Side-chain edits to a nanobody against a GYD domain-containing protein from Rhodobacterales

Target sequence: MTLQLLCSFTATDDGWQAAYDQSAETRAQAGLTQLQLWRAADEPGTVWALYGVNDRAKAQGWLDGAAQLSGGRVASASFLTTL

Starting nanobody, numbered sequentially along the chain: QVQLQESGGGLVQAGGSLRLSCAASGTIDGIRYMGWYRQAPGKERELVAGIASNGFINYADSVKGRFTISRDNAKNTVYLQMNSLKPEDTAVYYCAVARKVDERGLRYDGYWGQGTQVTVSS

Folding the sequences together gives this model.
Amino acid sequence: MTLQLLCSFTATDDGWQAAYDQSAETRAQAGLTQLQLWRAADEPGTVWALYGVNDRAKAQGWLDGAAQLSGGRVASASFLTTL
Amino acid sequence: QVQLQESGGGLVQAGGSLRLSCAASGTIDGIRYMGWYRQAPGKERELVAGIASNGFINYADSVKGRFTISRDNAKNTVYLQMNSLKPEDTAVYYCAVARKVDERGLRYDGYWGQGTQVTVSS
Repeated sequence: MTLQLLCSFTATDDGWQAAYDQSAETRAQAGLTQLQLWRAADEPGTVWALYGVNDRAKAQGWLDGAAQLSGGRVASASFLTTL
Repeated sequence: QVQLQESGGGLVQAGGSLRLSCAASGTIDGIRYMGWYRQAPGKERELVAGIASNGFINYADSVKGRFTISRDNAKNTVYLQMNSLKPEDTAVYYCAVARKVDERGLRYDGYWGQGTQVTVSS
């Protein structure tokens, strides 16, 4: 089973979606494949994303950098494997 | 409390080269990412290139093959070698740093340089 990454973003800025879409290339270079994208039903300033992880070191580099310097910031991140 | 000092910008003719430098000082422990962003008049700031402390490197597609990012860890300095410059590379270039402030959490602080002008004439 493949490695996955579950992230949440603080996404209160009206431009968050556009900025997120513009960074798709950066996520691809980090080996991330978007599997799901959700807005939290009870917390509308929070977005959740699930990614397939093709390279853990690249995904960590993304978390350490581009994810923090783009629009909305990553609020949580967990690397996950299927039971 | 990270201070960033950029240098190396200027005016150059198309096809020319420049090398940008950005030295980080102050509270530099915990720096996990250093990179370059640029902003042309009337456009949004965009990523140019970045390098993570674990060796991950990313480039904007528009500069791939022409620009090279590198880092000197002993000097806490990131470099951007810009070759085959084009008029569309004209922008203010900003150094950016992400510093991890919570080793167990996911809290980062972002720091930005004052910017250095790169102008590429035809």

All structures and outcomes were computed rather than measured, with each effect judged by comparing predicted interfaces.

(1) V97→R changed a CDR3 valine that only grazed target L69. The variant ranked far worse than the starting design, which remained the incumbent. No reliable binding arrangement was predicted, and so slight an original contact does not explain the loss. A long, charged side chain in place of a compact hydrophobic one may have disturbed the base of the loop.

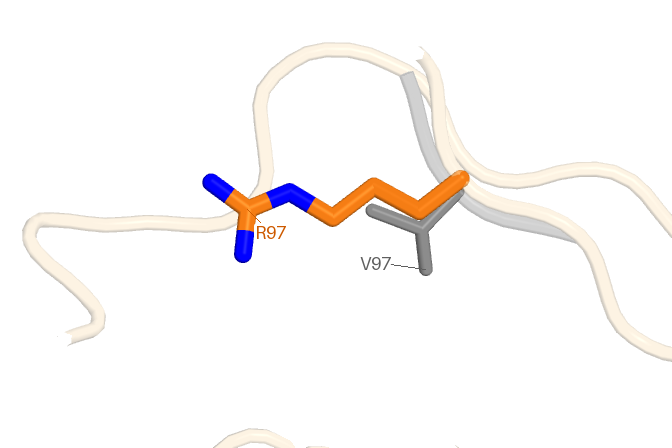
V97→R overlaid on the earlier design's pose, with the old side chain gray and the new one orange; target residues, blue in the close-ups, are too distant to appear here. Throughout, dashed lines are the polar contacts of just the one model drawn; the text counts only contacts that most of the models share.

(2) Y33→G removed a CDR1 side chain that lay against target G65 and L69. Predicted binding was much weaker, and the incumbent was kept. The complex could not be modelled with confidence. A glycine in a helix leaves a flat patch of exposed backbone, and the tyrosine ring probably covered this patch at G65 while also reaching L69. Glycine in the binder could do neither.

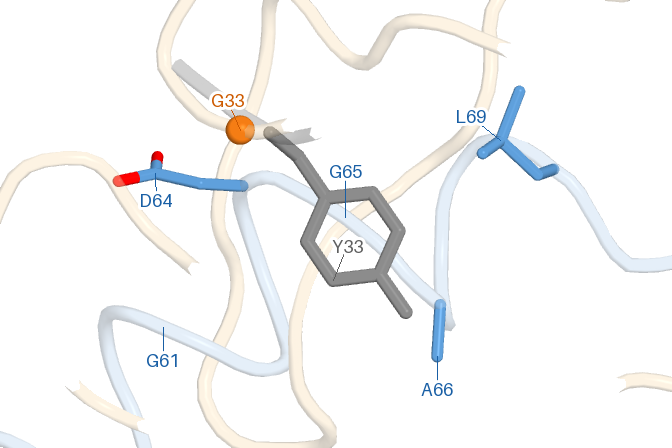
Y33→G overlaid on the earlier design's pose, near target G61, D64, G65, A66 and L69.

(3) F56→Q replaced a CDR2 phenylalanine that sat among target Q29, A30, K58, G61 and W62. This variant was a far poorer predicted binder and was discarded. Its placement on the target was uncertain. The ring had bridged two helical stretches, and a flexible, polar glutamine presumably could not fill the space between them as well.

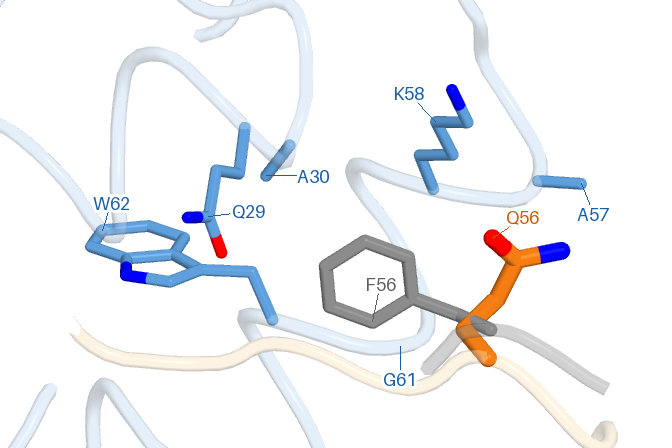
F56→Q with target Q29, A30, A57, K58, G61 and W62.

(4) N54→Y altered a CDR2 asparagine that formed a hydrogen bond to the backbone of target A57. The edit was predicted to be very harmful, so the starting design stayed in place. No dependable pose emerged. Tyrosine is much longer than asparagine and was probably unable to present a hydrogen-bonding group at the same short distance.

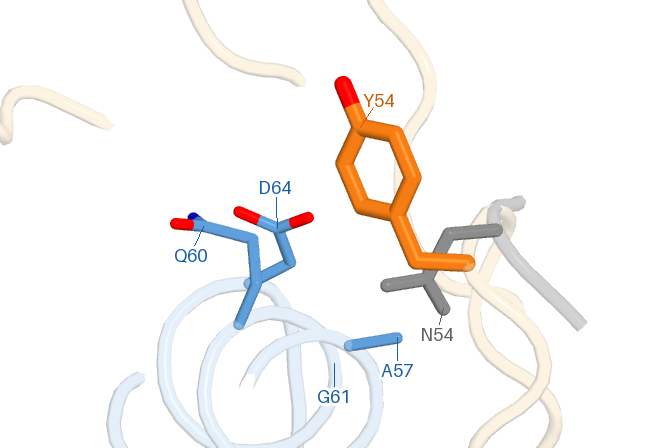
N54→Y with target A57, Q60, G61 and D64.

(5) F56→Y + L106→F changed the CDR2 ring among target Q29, A30, K58, G61 and W62, together with a CDR3 leucine resting on target S76 and A77. The variant ranked better and became the incumbent, carrying both edits forward. Y56 still packed against A30, K58 and G61. It no longer did so against W62, but it formed hydrogen bonds to the backbone of Q29 and A30. F106 covered a wider patch, adding target L63, V74 and A75 to S76 and A77. A ring with a polar tip plausibly suited the first site and a larger hydrophobic face the second, although the gain could not be divided between them.

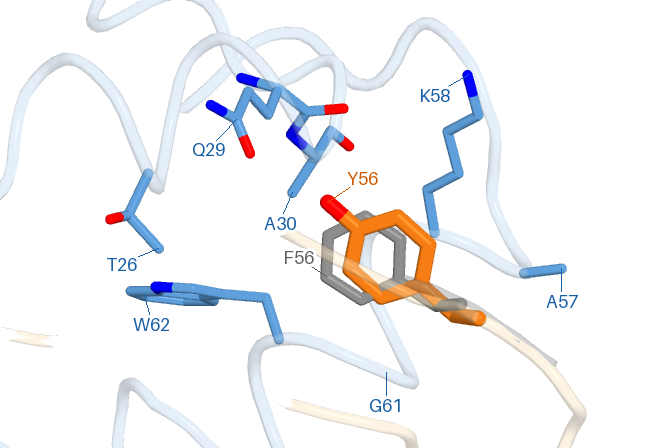
F56→Y with target T26, Q29, A30, A57, K58, G61 and W62.

(6) Y33→L + Y108→G replaced two tyrosines. Y33 in CDR1 lay on target G65 and L69. Y108 in CDR3 packed against target D64 and Q68, hydrogen-bonded to D64 and made a backbone hydrogen bond with R73. The variant was expected to be a much weaker binder than the incumbent and was dropped. The prediction gave no trustworthy pose. Branched leucine may have been a poor substitute for a flat ring, and glycine removed all side-chain contacts at position 108. Either change could have been responsible.

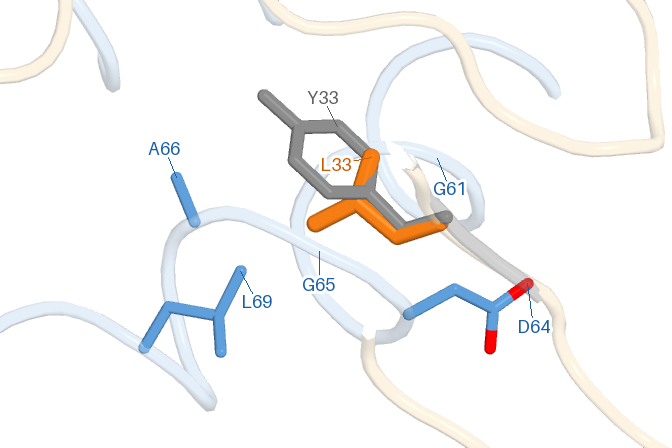
Y33→L overlaid on the earlier design's pose, near target G61, D64, G65, A66 and L69.

(7) R32→K + G110→L changed a CDR1 arginine lying against target D64 and a CDR3 glycine at the edge of contact with target L69. Predicted binding was stronger, and this variant became the incumbent with both edits. K32 retained the positive charge and the contact with D64. L110 added packing against target Q68 and L69, while binder A52 in CDR2 lost its contact with target G61. The extra hydrophobic cover at position 110 may have helped, but neither edit was tested alone.

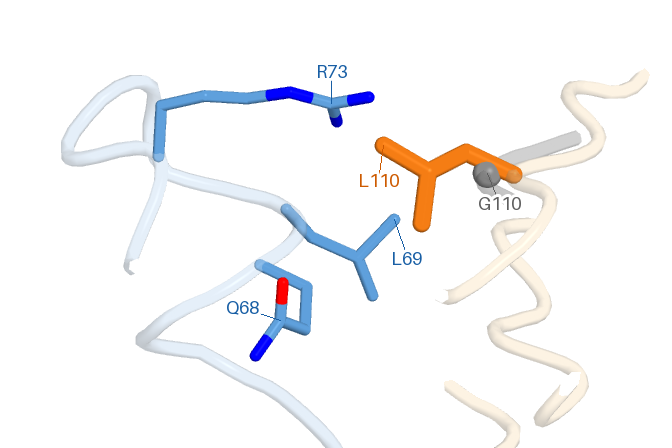
G110→L with target Q68, L69 and R73.

(8) L110→P exchanged the newly introduced CDR3 leucine, which rested on target Q68 and L69. The result was a better predicted binder and took over as the incumbent. P110 lay against target R73 instead. Elsewhere in the binder, A52 regained target G61, A98 gained target Q68, and Y33 gave up a contact it had acquired with target D64. The leucine's own packing was evidently dispensable. Proline restricts the backbone and may have held CDR3 in a shape that seated the neighboring residues better.

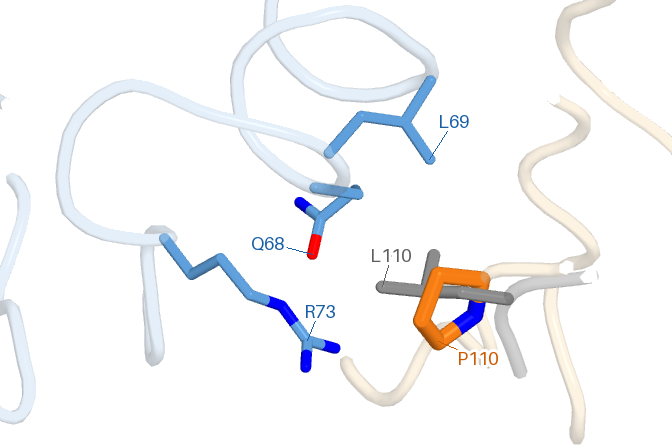
L110→P with target Q68, L69 and R73.

(9) N58→G + P110→Y changed a CDR2 asparagine, by then only brushing target T26 and Q29, and the CDR3 proline against target R73. Together they were predicted to be highly harmful, and the incumbent was unchanged. The binder could not be placed reliably. Both edits would allow more backbone freedom, and tyrosine may also have been too bulky at position 110, but their effects were not separated.

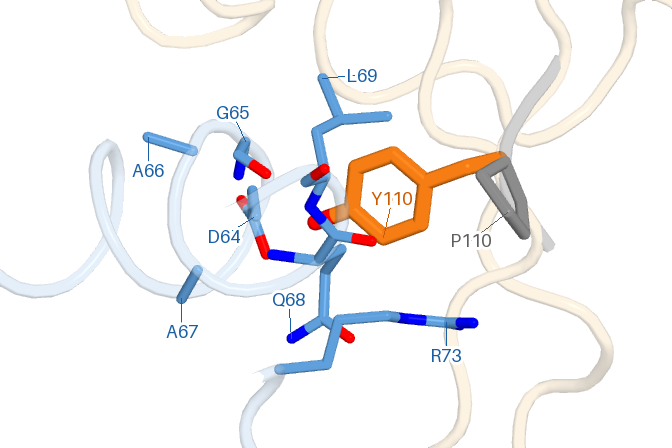
P110→Y overlaid on the earlier design's pose, near target D64, G65, Q68, L69 and R73.

(10) Y33→Q + N58→D replaced the CDR1 ring over target G65 and L69 and the CDR2 asparagine lightly touching target T26 and Q29. The variant ranked far below the incumbent and was set aside. Its docking was again uncertain. Losing the ring could have been sufficient, given the result with Y33→G, although the added negative charge at position 58 may also have contributed.

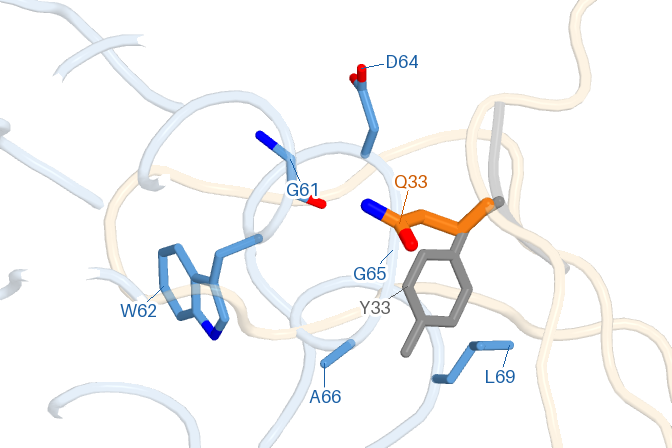
Y33→Q overlaid on the earlier design's pose, near target G61, W62, D64, G65, A66 and L69.

(11) N54→Y was tried again, now on the incumbent from variant 8, where the CDR2 asparagine still bonded to the backbone of target A57. Predicted binding was far weaker, and the edit was not kept. This time a pose was obtained, with Y54 lying against target Q60 and the bond to A57 gone. Binder A52 lost target G61, and framework Y37 lost both its hydrogen bond and its packing with target S70. The larger side chain apparently shifted the binder, at a cost that the new contact did not repay.

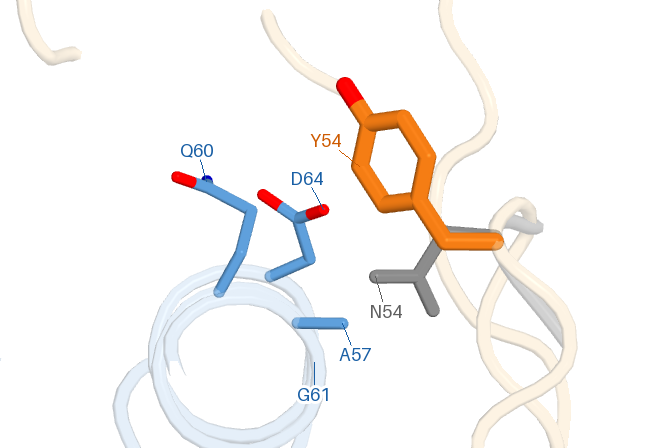
N54→Y with target A57, Q60, G61 and D64.

(12) N58→Y + F106→N changed the CDR2 residue at the margin of target T26 and Q29 and the CDR3 ring spanning target L63 and V74 through A77. A much poorer predicted binder resulted, and the incumbent was retained. Y58 packed against T26 and Q29 and hydrogen-bonded to T26, whereas N106 barely reached V74 through A77. In the framework, Y37 lost its contacts with target S70 and L47 lost target T26. The loss of hydrophobic cover at position 106 probably outweighed any benefit of Y58, though Y58 could itself have displaced the framework.

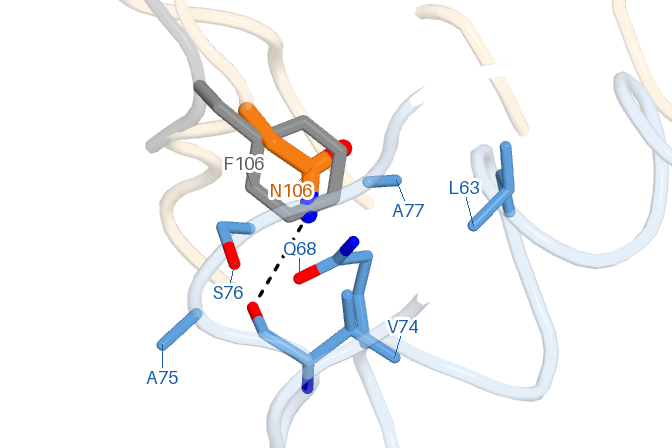
F106→N with target L63, Q68, V74, A75, S76 and A77.

(13) Y33→N + Y108→F altered the CDR1 tyrosine on target G65 and L69 and the CDR3 tyrosine engaging target D64, Q68 and R73. The variant was expected to bind much more weakly and did not replace the incumbent. No convincing complex was predicted. Phenylalanine kept the ring at position 108 but lacked the hydroxyl that could bond to D64. The value of that hydroxyl remained unclear, because placing a small polar residue at position 33 might alone account for the outcome.

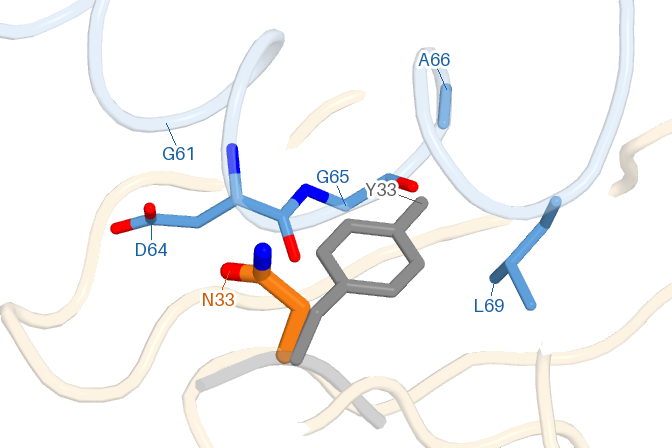
Y33→N overlaid on the earlier design's pose, near target G61, D64, G65, A66 and L69.

(14) N54→W + A98→Y replaced the CDR2 asparagine bonded to the backbone of target A57 and a CDR3 alanine tucked against target Q68 and L69. The pair ranked far worse, leaving the incumbent as it was. The variant had no well-defined position on the target. Tryptophan probably shared the drawbacks of tyrosine at position 54, and a ring at position 98 may have crowded a space that a methyl group already filled.

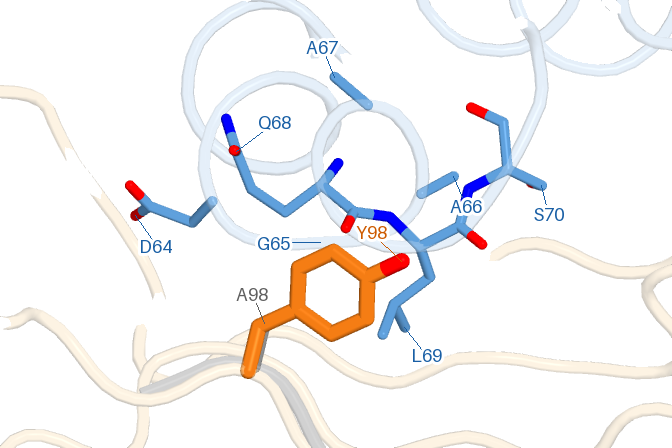
A98→Y overlaid on the earlier design's pose, near target D64, G65, A66, Q68, L69 and S70.

(15) Y33→K + Y108→E put charges in place of the CDR1 ring on target G65 and L69 and the CDR3 ring by target D64, Q68 and R73. The edits were predicted to be severely harmful and were rejected. No credible pose was found. Both aromatic surfaces were lost, and the glutamate may also have been repelled by target D64, so no single cause could be assigned.

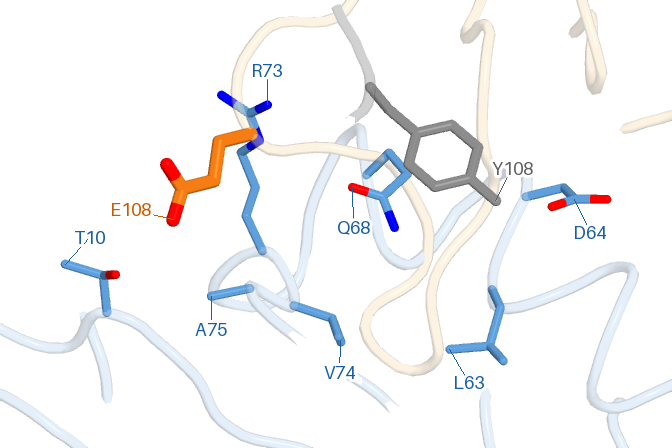
Y108→E overlaid on the earlier design's pose, near target L63, D64, Q68, R73, V74 and A75.

(16) A98→H + F106→A changed two CDR3 residues, the alanine against target Q68 and L69 and the phenylalanine across target L63 and V74 through A77. Predicted binding fell far below that of the incumbent, which was kept. H98 hydrogen-bonded to the backbone of target D64 and packed against G65 and Q68, but A106 reached only S76. Binder Y33 traded target L69 for D64, and Y37 lost its contacts with target S70. The histidine may have pushed Y33 aside while the alanine left a hydrophobic patch uncovered. As in variant 12, a new hydrogen bond did not rescue a design lacking a large side chain at position 106.

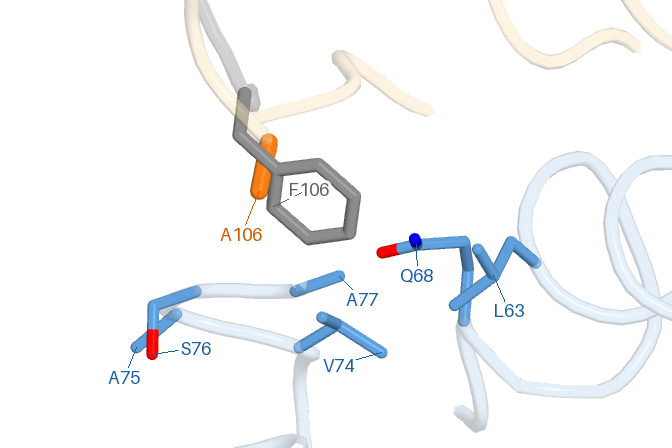
F106→A with target L63, Q68, V74, A75, S76 and A77.

The best design overall was variant 8, which differed from the start by R32→K + F56→Y + L106→F + G110→P. It ranked far better than the starting nanobody, and its interface was predicted with confidence.

Final sequence: QVQLQESGGGLVQAGGSLRLSCAASGTIDGIKYMGWYRQAPGKERELVAGIASNGYINYADSVKGRFTISRDNAKNTVYLQMNSLKPEDTAVYYCAVARKVDERGFRYDPYWGQGTQVTVSS

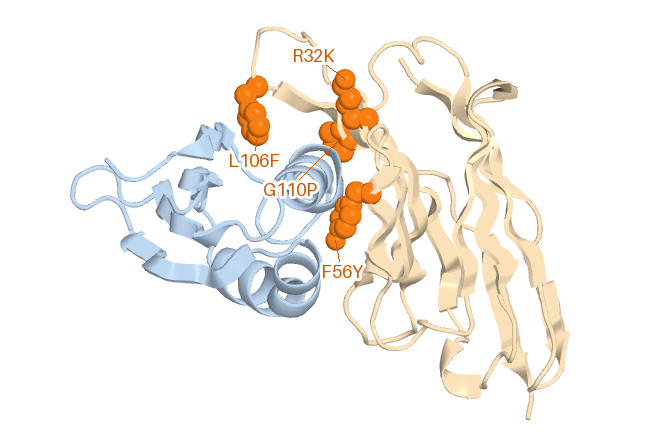
The whole final complex, with the target pale blue, the binder pale orange and the side chains that differ from the start shown as orange spheres.

The predictions favored a binder that laid aromatic rings along the helical surface from target A57 to L69 and onto its neighbors. Binder Y33 covered G65 and L69, and every variant that replaced it ranked far worse, although only glycine was tested alone. Position 56 favored a ring between target A30 and G61, with tyrosine adding backbone hydrogen bonds. Position 106 favored a large hydrophobic side chain across target L63 and V74 through A77. Y108 supplied a ring and a hydrogen bond at target D64, but was never changed without Y33, so its importance was inferred mainly from its contacts.

Between the rings, the predictions favored compact residues: asparagine at binder position 54 for the backbone of target A57, alanine at 98 beside Q68 and L69, and proline at 110 against R73. Lysine or arginine at position 32 kept a positive charge beside target D64. The framework also took part, with Y37 and W112 helping to enclose target L69 and Y37 bonding to S70. The changes to avoid, on these predictions, were removing the ring at 33 or 56, adding bulk at 54 and placing arginine at 97. Shrinking 106 and enlarging 98 also appeared unfavorable, though both were seen only in paired edits.